Client: What is the target, and where does the binder sit?

Consultant: It is a nucleotide-binding universal stress protein of the UspA family, from Betaproteobacteria. The modelled site spans a helix and the neighbouring strands.

Client: The target sequence is: MHKILVAVDGSASALRALDAILARVADLKSGAELHLVNVQYPLHGEVASFIDAAQIKQYHQEEGDRALAEAVQKVAAAGVPYVAKVRVGRPEQSLLEYVKEQGCSEMVLGAQGVGSFSSMLMGSVATKILHVSPCPVLLVR

The starting nanobody, numbered sequentially along its chain, is: EVQLVESGGGLVQAGGSLRLSCVASGITSGLYNMAWYRQPPGNERDWVATIFGSLIFYADSVKGRFTVSRDNAKNTLYLQMNSLEPEDTATYYCWDSDNAIWGQGTLVTVSS

Structure prediction before any mutation:
Amino acid sequence: MHKILVAVDGSASALRALDAILARVADLKSGAELHLVNVQYPLHGEVASFIDAAQIKQYHQEEGDRALAEAVQKVAAAGVPYVAKVRVGRPEQSLLEYVKEQGCSEMVLGAQGVGSFSSMLMGSVATKILHVSPCPVLLVR
Amino acid sequence: EVQLVESGGGLVQAGGSLRLSCVASGITSGLYNMAWYRQPPGNERDWVATIFGSLIFYADSVKGRFTVSRDNAKNTLYLQMNSLEPEDTATYYCWDSDNAIWGQGTLVTVSS
Repeated sequence: MHKILVAVDGSASALRALDAILARVADLKSGAELHLVNVQYPLHGEVASFIDAAQIKQYHQEEGDRALAEAVQKVAAAGVPYVAKVRVGRPEQSLLEYVKEQGCSEMVLGAQGVGSFSSMLMGSVATKILHVSPCPVLLVR
Repeated sequence: EVQLVESGGGLVQAGGSLRLSCVASGITSGLYNMAWYRQPPGNERDWVATIFGSLIFYADSVKGRFTVSRDNAKNTLYLQMNSLEPEDTATYYCWDSDNAIWGQGTLVTVSS
């Protein structure tokens, strides 16, 4: 069973990355399990002081699920088993930790993130991950 | 430890109805991200339906005939199957997308 992490941040690039891996796993004989991961930045300290830990967790889960919804629909319709997770923290750190914790054999990223205005350069998350990833990384433009 | 146990499978004639249950045991905060899959005899597993938060998605082959629902008080996910056809014959599995756990499956046989 191949566990493949797909980073989902709501960008068109991330959704194209998902489409690319779905096309590839259709040919795998050993099966694949996709781990759709969205990383939320922590709430600002001032806002966090007005709500308790359970409310903070719920807020991040709801925002993350909103970011994941289109990806979940695509994976479900493709019939591929998947896990959908929301993590809170810095994207590059959270994704690398997820790979290690879950034993992912591959990571799939969009080359650019949400709101990127960089011309042809890779997004900052993708660049940082390529330097340190413990597993193969598929970048999709 | 989360465990999933399906039940409600059996033999039913074409055109009939059946309701499957998937009871989750262990620690869950709800049946938020769950799915139904089926494996016809001698074939690959097919996706049937997904519940993701308040969203529900269905495979085209079951739209209008199958309905997913959940009862969080009973930690139970349901699949109501109406207008059953012989091609619906399969072992039905529930899948917990939060814990990456499959149920054991329940066999549904639809006779013509």

What holds them together?

Consultant: Every structure and binding change here is computed by a predictive model, not measured. Binder F52, F57 and W47 lie against the target helix, where binder Y32 hydrogen-bonds to D65. Binder W95 and S97 meet target Y82 on the adjoining strand.

Client: How does binding shift, if at all, with the binder mutations D98S and A100L?

Consultant: It is predicted to shift sharply upward. In CDR3, A100 only grazes target E33 and V83, whereas leucine rests against both, plausibly burying more nonpolar surface. S98 gives up the backbone hydrogen bond to target K85. Elsewhere, binder Y32 gains a hydrogen bond to Q61 and binder N33 one to Y82, while binder Y37 leaves G79 and W95 leaves Y82. Neither mutation can take sole credit, and both enter the current lead.

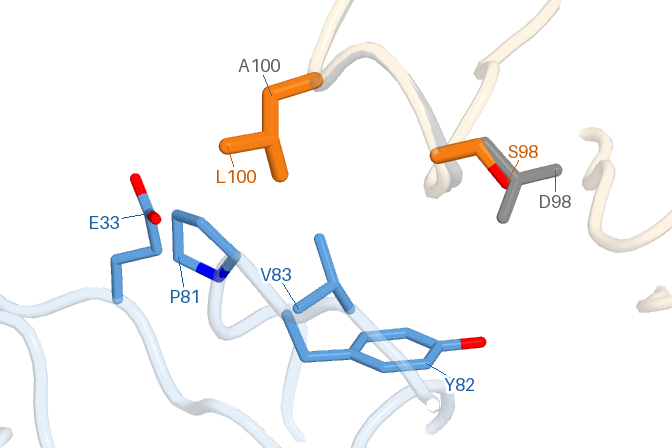
D98S and A100L near target E33, Y82 and V83, with the old binder overlaid on the new pose, old side chains gray, new ones orange and target residues blue. The close-ups each come from a single predicted structure, whose polar contacts are dashed; the text goes by what most predictions agree on, which may be fewer bonds.

Client: What is the impact of L55S?

Consultant: Predicted binding strength increases. This CDR2 leucine merely brushes target D65 and A69, and serine brushes only A69. The contacts explain little, though a polar group may suit this mostly unengaged position. S55 joins the current lead.

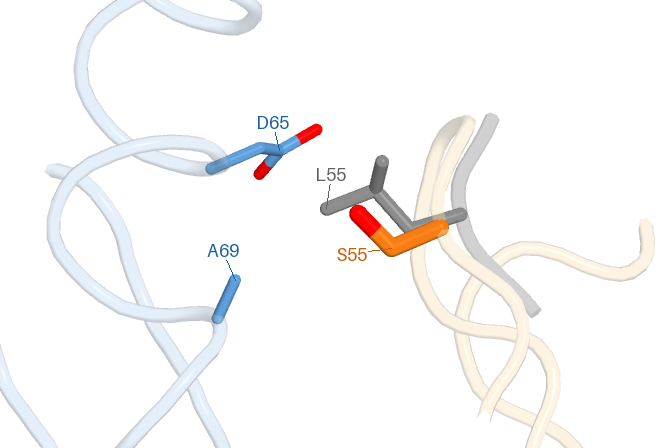
L55S beside target D65 and A69.

Client: Does F52Y with G53Y damage the interface?

Consultant: Yes, predicted binding suffers heavily. F52 in CDR2 nestles among target D65, L68, A69, V72 and A84, and G53 skims D65. The variant has no reliable pose. A hydroxyl in that largely nonpolar patch, or a large ring replacing glycine, could be responsible.

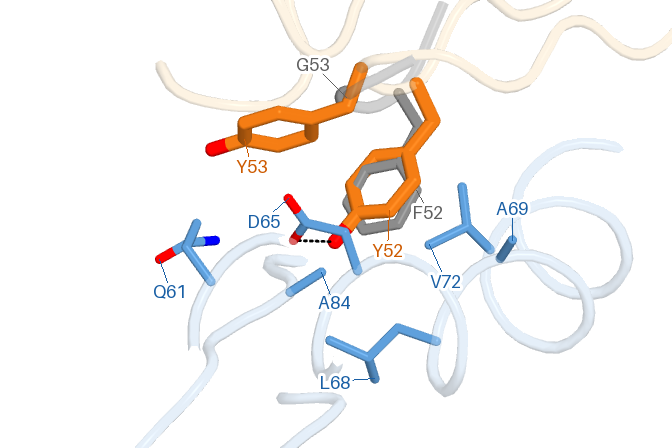
F52Y and G53Y with target D65, L68, A69, V72 and A84.

Client: Which way does binding move with S97N?

Consultant: Steeply downward, in the prediction. In the current lead, this CDR3 serine sits against target Y82 and hydrogen-bonds to its backbone. Asparagine leaves the placement uncertain; its longer amide may not fit so close to the strand.

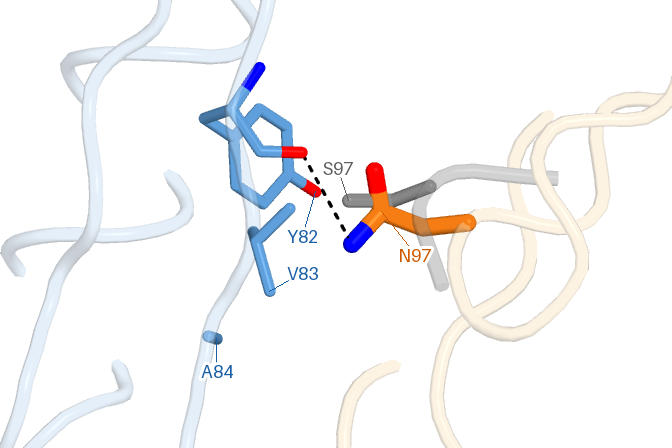
S97N near target Y82, V83 and A84.

Client: What does L100R do to binding strength?

Consultant: Predicted strength falls greatly. Leucine covers target E33, Y82 and V83 in the current lead, and arginine yields no dependable pose. Although E33 is acidic, I infer that nonpolar contact is worth more here than an opposing charge.

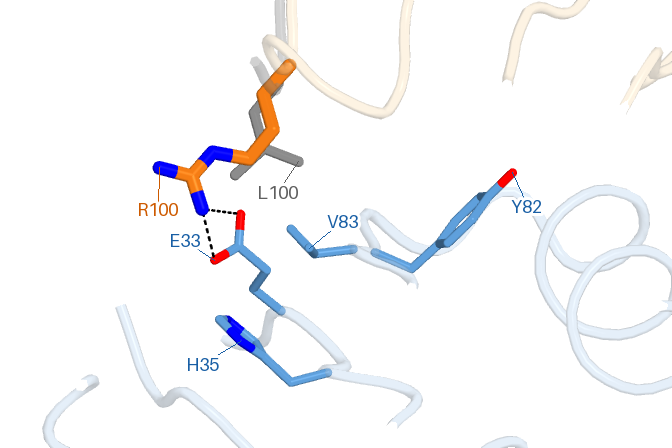
L100R near target E33, H35, Y82 and V83.

Client: Does N33D harm the interface?

Consultant: Yes, binding is predicted to suffer. At this CDR1 position, both side chains touch target Y82 and hydrogen-bond to it. Binder S97 trades its bond to the Y82 backbone for one to the side chain. That trade or the added charge might cost something, but the contacts don't settle it. The current lead keeps N33.

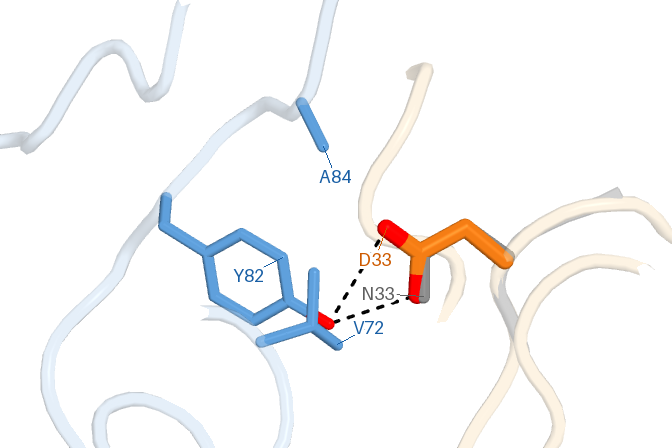
N33D with target V72, Y82 and A84.

Client: How does binding shift with S97N and L100M?

Consultant: It is predicted to drop substantially. With no trustworthy pose, neither the bond from position 97 to target Y82 nor the contact of 100 with E33, Y82 and V83 can be confirmed. S97N is already very costly alone, so this says little about methionine.

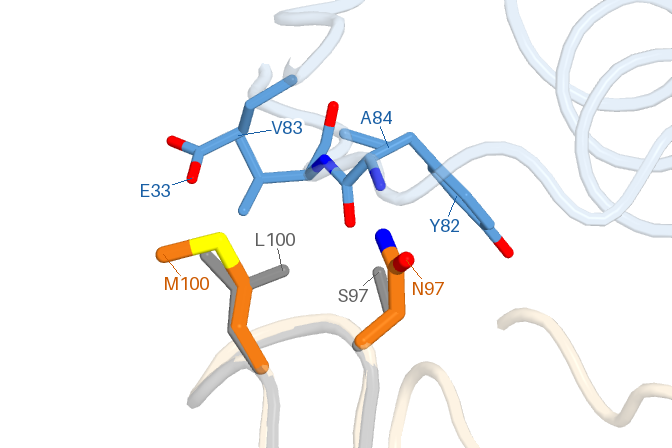
S97N and L100M, overlaid on the earlier pose, near target E33, Y82 and V83.

Client: What is the effect of S98Y with L100S?

Consultant: Computed binding strength decreases greatly. S98 only just reaches target V83, while L100 lies firmly against it and its neighbours. The variant finds no convincing placement. Serine removes most of leucine's nonpolar surface, and tyrosine adds bulk nearby; either could matter.

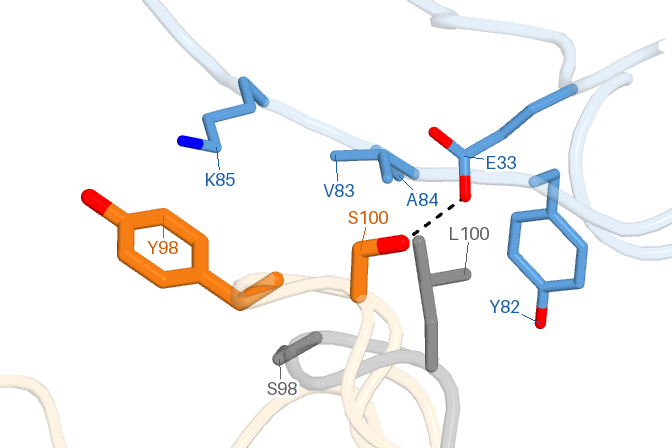
S98Y and L100S near target E33, Y82, V83 and K85.

Client: Is the interface hurt by F57Y with L100F?

Consultant: Yes, badly, according to the prediction. F57 in CDR2 leans on target A69 and Q73, and L100 lies on the strands. Both replacements are larger and may disturb the fit, but the pose is too uncertain to tell which does.

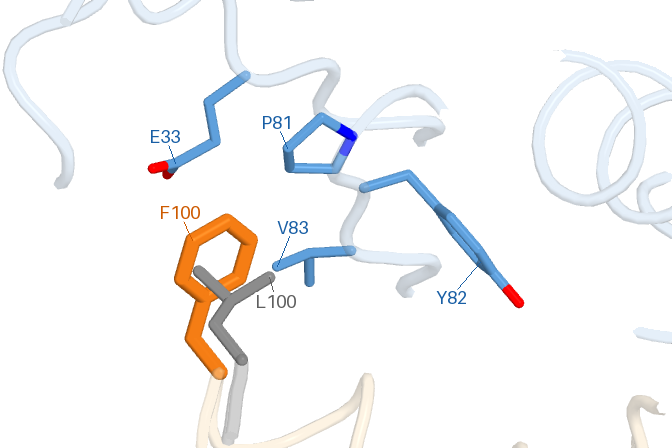
L100F near target E33, P81, Y82 and V83.

Client: Where does F57S take binding?

Consultant: Far downward, in the model. Serine still reaches target Q73 but loses A69. Since this is the only mutation, the ring's coverage of the helix appears important.

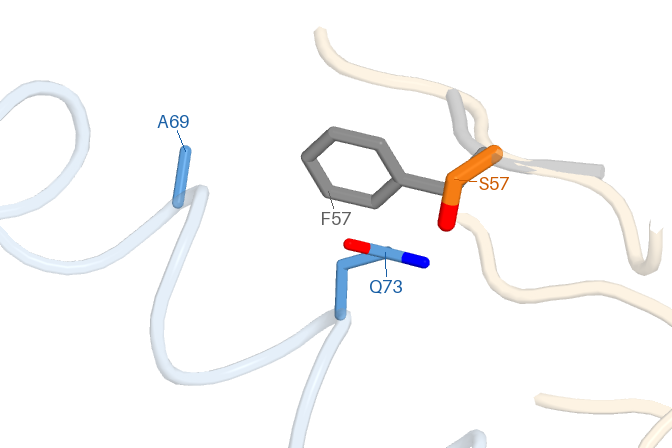
F57S beside target A69 and Q73.

Client: How do F57V and L100F affect binding strength?

Consultant: A large decrease is predicted, with no credible pose. Valine is nonpolar but may be too short to span target A69 and Q73, and a rigid ring may fit around V83 less well than leucine. Their effects cannot be separated.

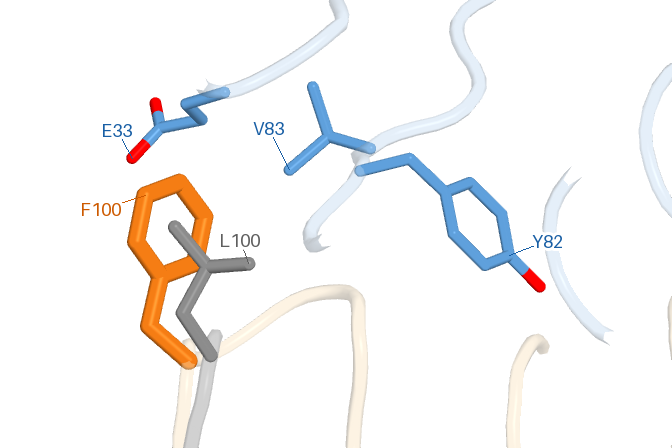
L100F, overlaid on the earlier pose, near target E33, Y82 and V83.

Client: Does F52G with S55T damage the interface?

Consultant: Yes, predicted binding suffers severely, and the placement is unresolved. Glycine removes the ring that covers target L68, V72 and their neighbours, while threonine adds a methyl where serine hardly meets A69. I suspect the lost ring, though neither mutation is isolated.

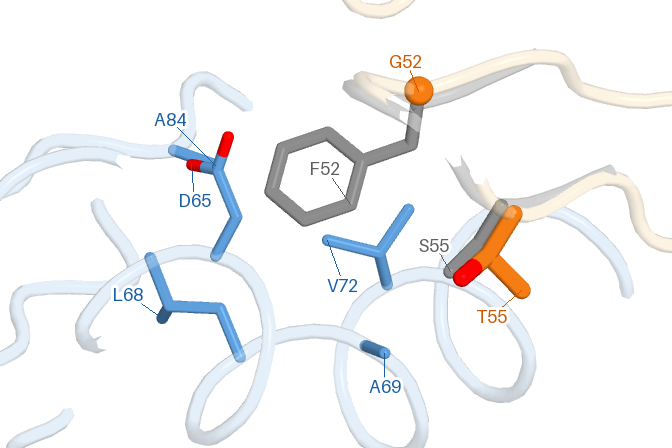
F52G and S55T, overlaid on the earlier pose, with target D65, L68, A69 and V72.

Client: How does binding shift with N33D and G53S?

Consultant: It is predicted to shift upward. Binder D33 keeps asparagine's contact and hydrogen bond with target Y82. Where glycine only skims target D65, serine presses against it and forms a hydrogen bond, a natural pairing of hydroxyl and carboxylate. N33D alone lowers predicted binding, so G53S accounts for the gain, at least alongside D33. Both enter the current lead.

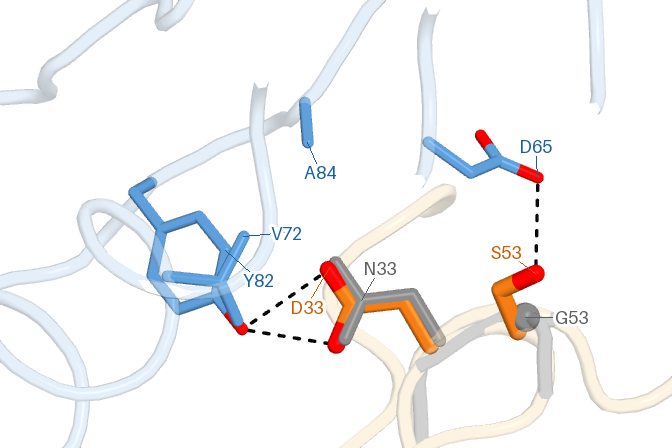
N33D and G53S with target D65, V72, Y82 and A84.

Client: What is the impact of F57Y with S97G?

Consultant: Predicted strength decreases markedly. Tyrosine retains contact with target A69 and Q73 and adds a hydrogen bond to the A69 backbone. Glycine turns serine's close contact with Y82 into a faint touch on Y82 and V83. A looser CDR3 may outweigh the new bond, though tyrosine could also carry a cost.

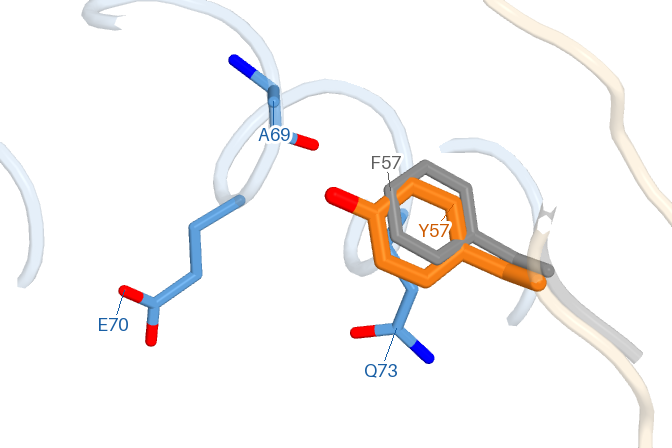
F57Y beside target A69, E70 and Q73.

Client: Does S97M with L100R weaken the interface?

Consultant: Yes, predicted binding suffers greatly. Methionine still touches target Y82, and arginine forms a salt bridge with E33 in place of leucine's contact with E33, Y82 and V83. As with L100R alone, the charge seems a poor exchange, although methionine may contribute.

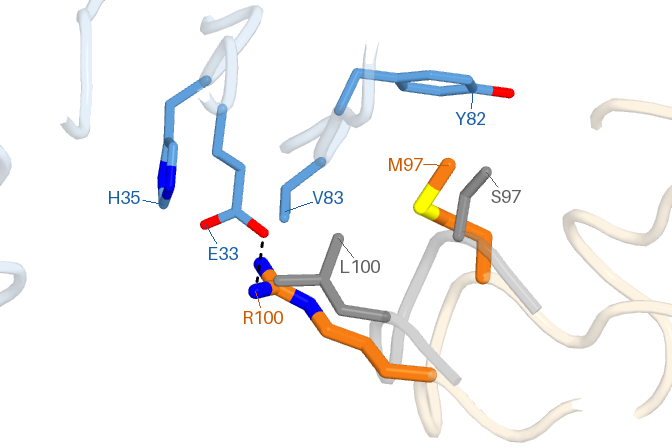
S97M and L100R near target E33, H35, Y82 and V83.

Client: Which way does binding go with F57L and W95I?

Consultant: Sharply downward, in the prediction, with no settled pose. Leucine may cover target A69 and Q73 less well than a flat ring. W95 in CDR3 scarcely reaches target P81, but it might support its own loop, so either mutation could be responsible.

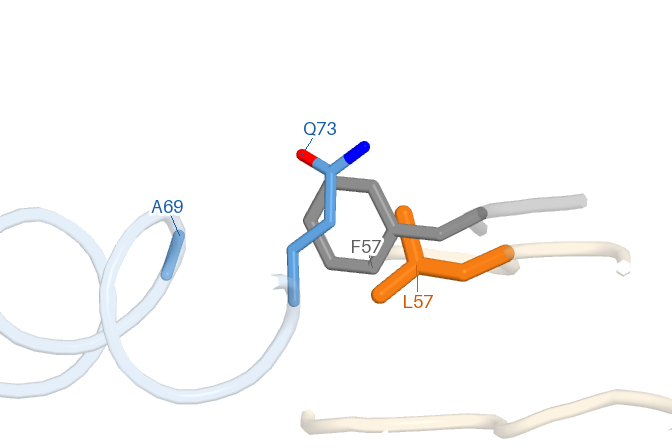
F57L beside target A69 and Q73.

Client: What do D33M and S97M do to binding strength?

Consultant: Computed strength falls steeply, and the pose is unreliable. Binder D33 and S97 both contact target Y82, with D33 hydrogen-bonding to it. Methionine cannot replace that bond well, and two long side chains may crowd the tyrosine.

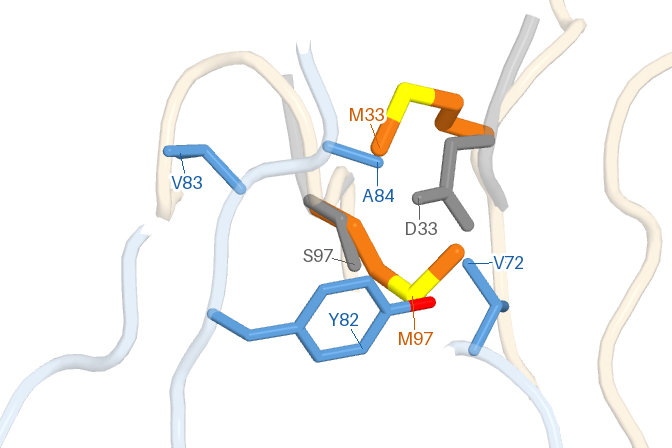
D33M and S97M, overlaid on the earlier pose, near target V72, Y82, V83 and A84.

Client: Which design comes out best overall?

Consultant: The one carrying N33D, G53S, L55S, D98S and A100L. Its interface is confidently modelled, and its predicted binding is far better than the start's.

Its sequence is: EVQLVESGGGLVQAGGSLRLSCVASGITSGLYDMAWYRQPPGNERDWVATIFSSSIFYADSVKGRFTVSRDNAKNTLYLQMNSLEPEDTATYYCWDSSNLIWGQGTLVTVSS

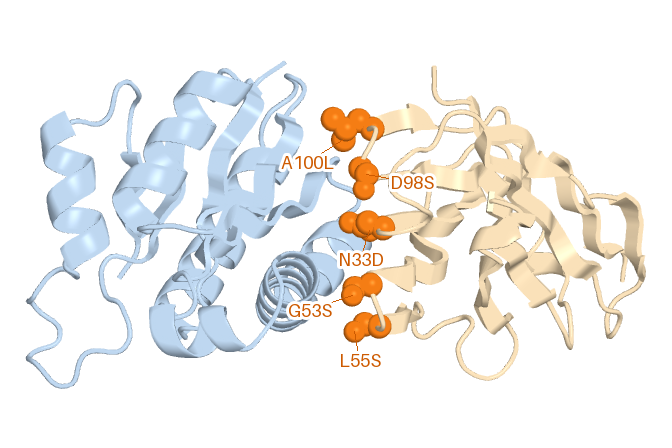
The final complex, with the target pale blue, the binder pale orange and side chains that differ from the start as orange spheres.

Client: What does this target want from a binder?

Consultant: Along the helix, the predictions favor phenylalanine at binder 52, over target L68, A69, V72 and A84, and at 57, over A69 and Q73. Framework W47 covers A76 and A77, and Y37 hydrogen-bonds to the A76 backbone. Target D65 suits hydroxyl partners, binder Y32 and S53, with Y32 also bonding to Q61. At the peripheral position 55, serine is preferred to leucine.

On the strands, they favor compact polar residues around target Y82: serine at 97 and a hydrogen-bonding side chain at 33, where aspartate shows no advantage of its own over asparagine. Leucine at 100 covers E33, Y82 and V83.

They disfavor serine at 57, asparagine at 97 and arginine at 100, each very costly alone. Other replacements at 52, 57, 97 and 100 also fare poorly in the predictions, though only as parts of pairs. An added hydrogen bond or salt bridge appears not to make up for losing a close fit.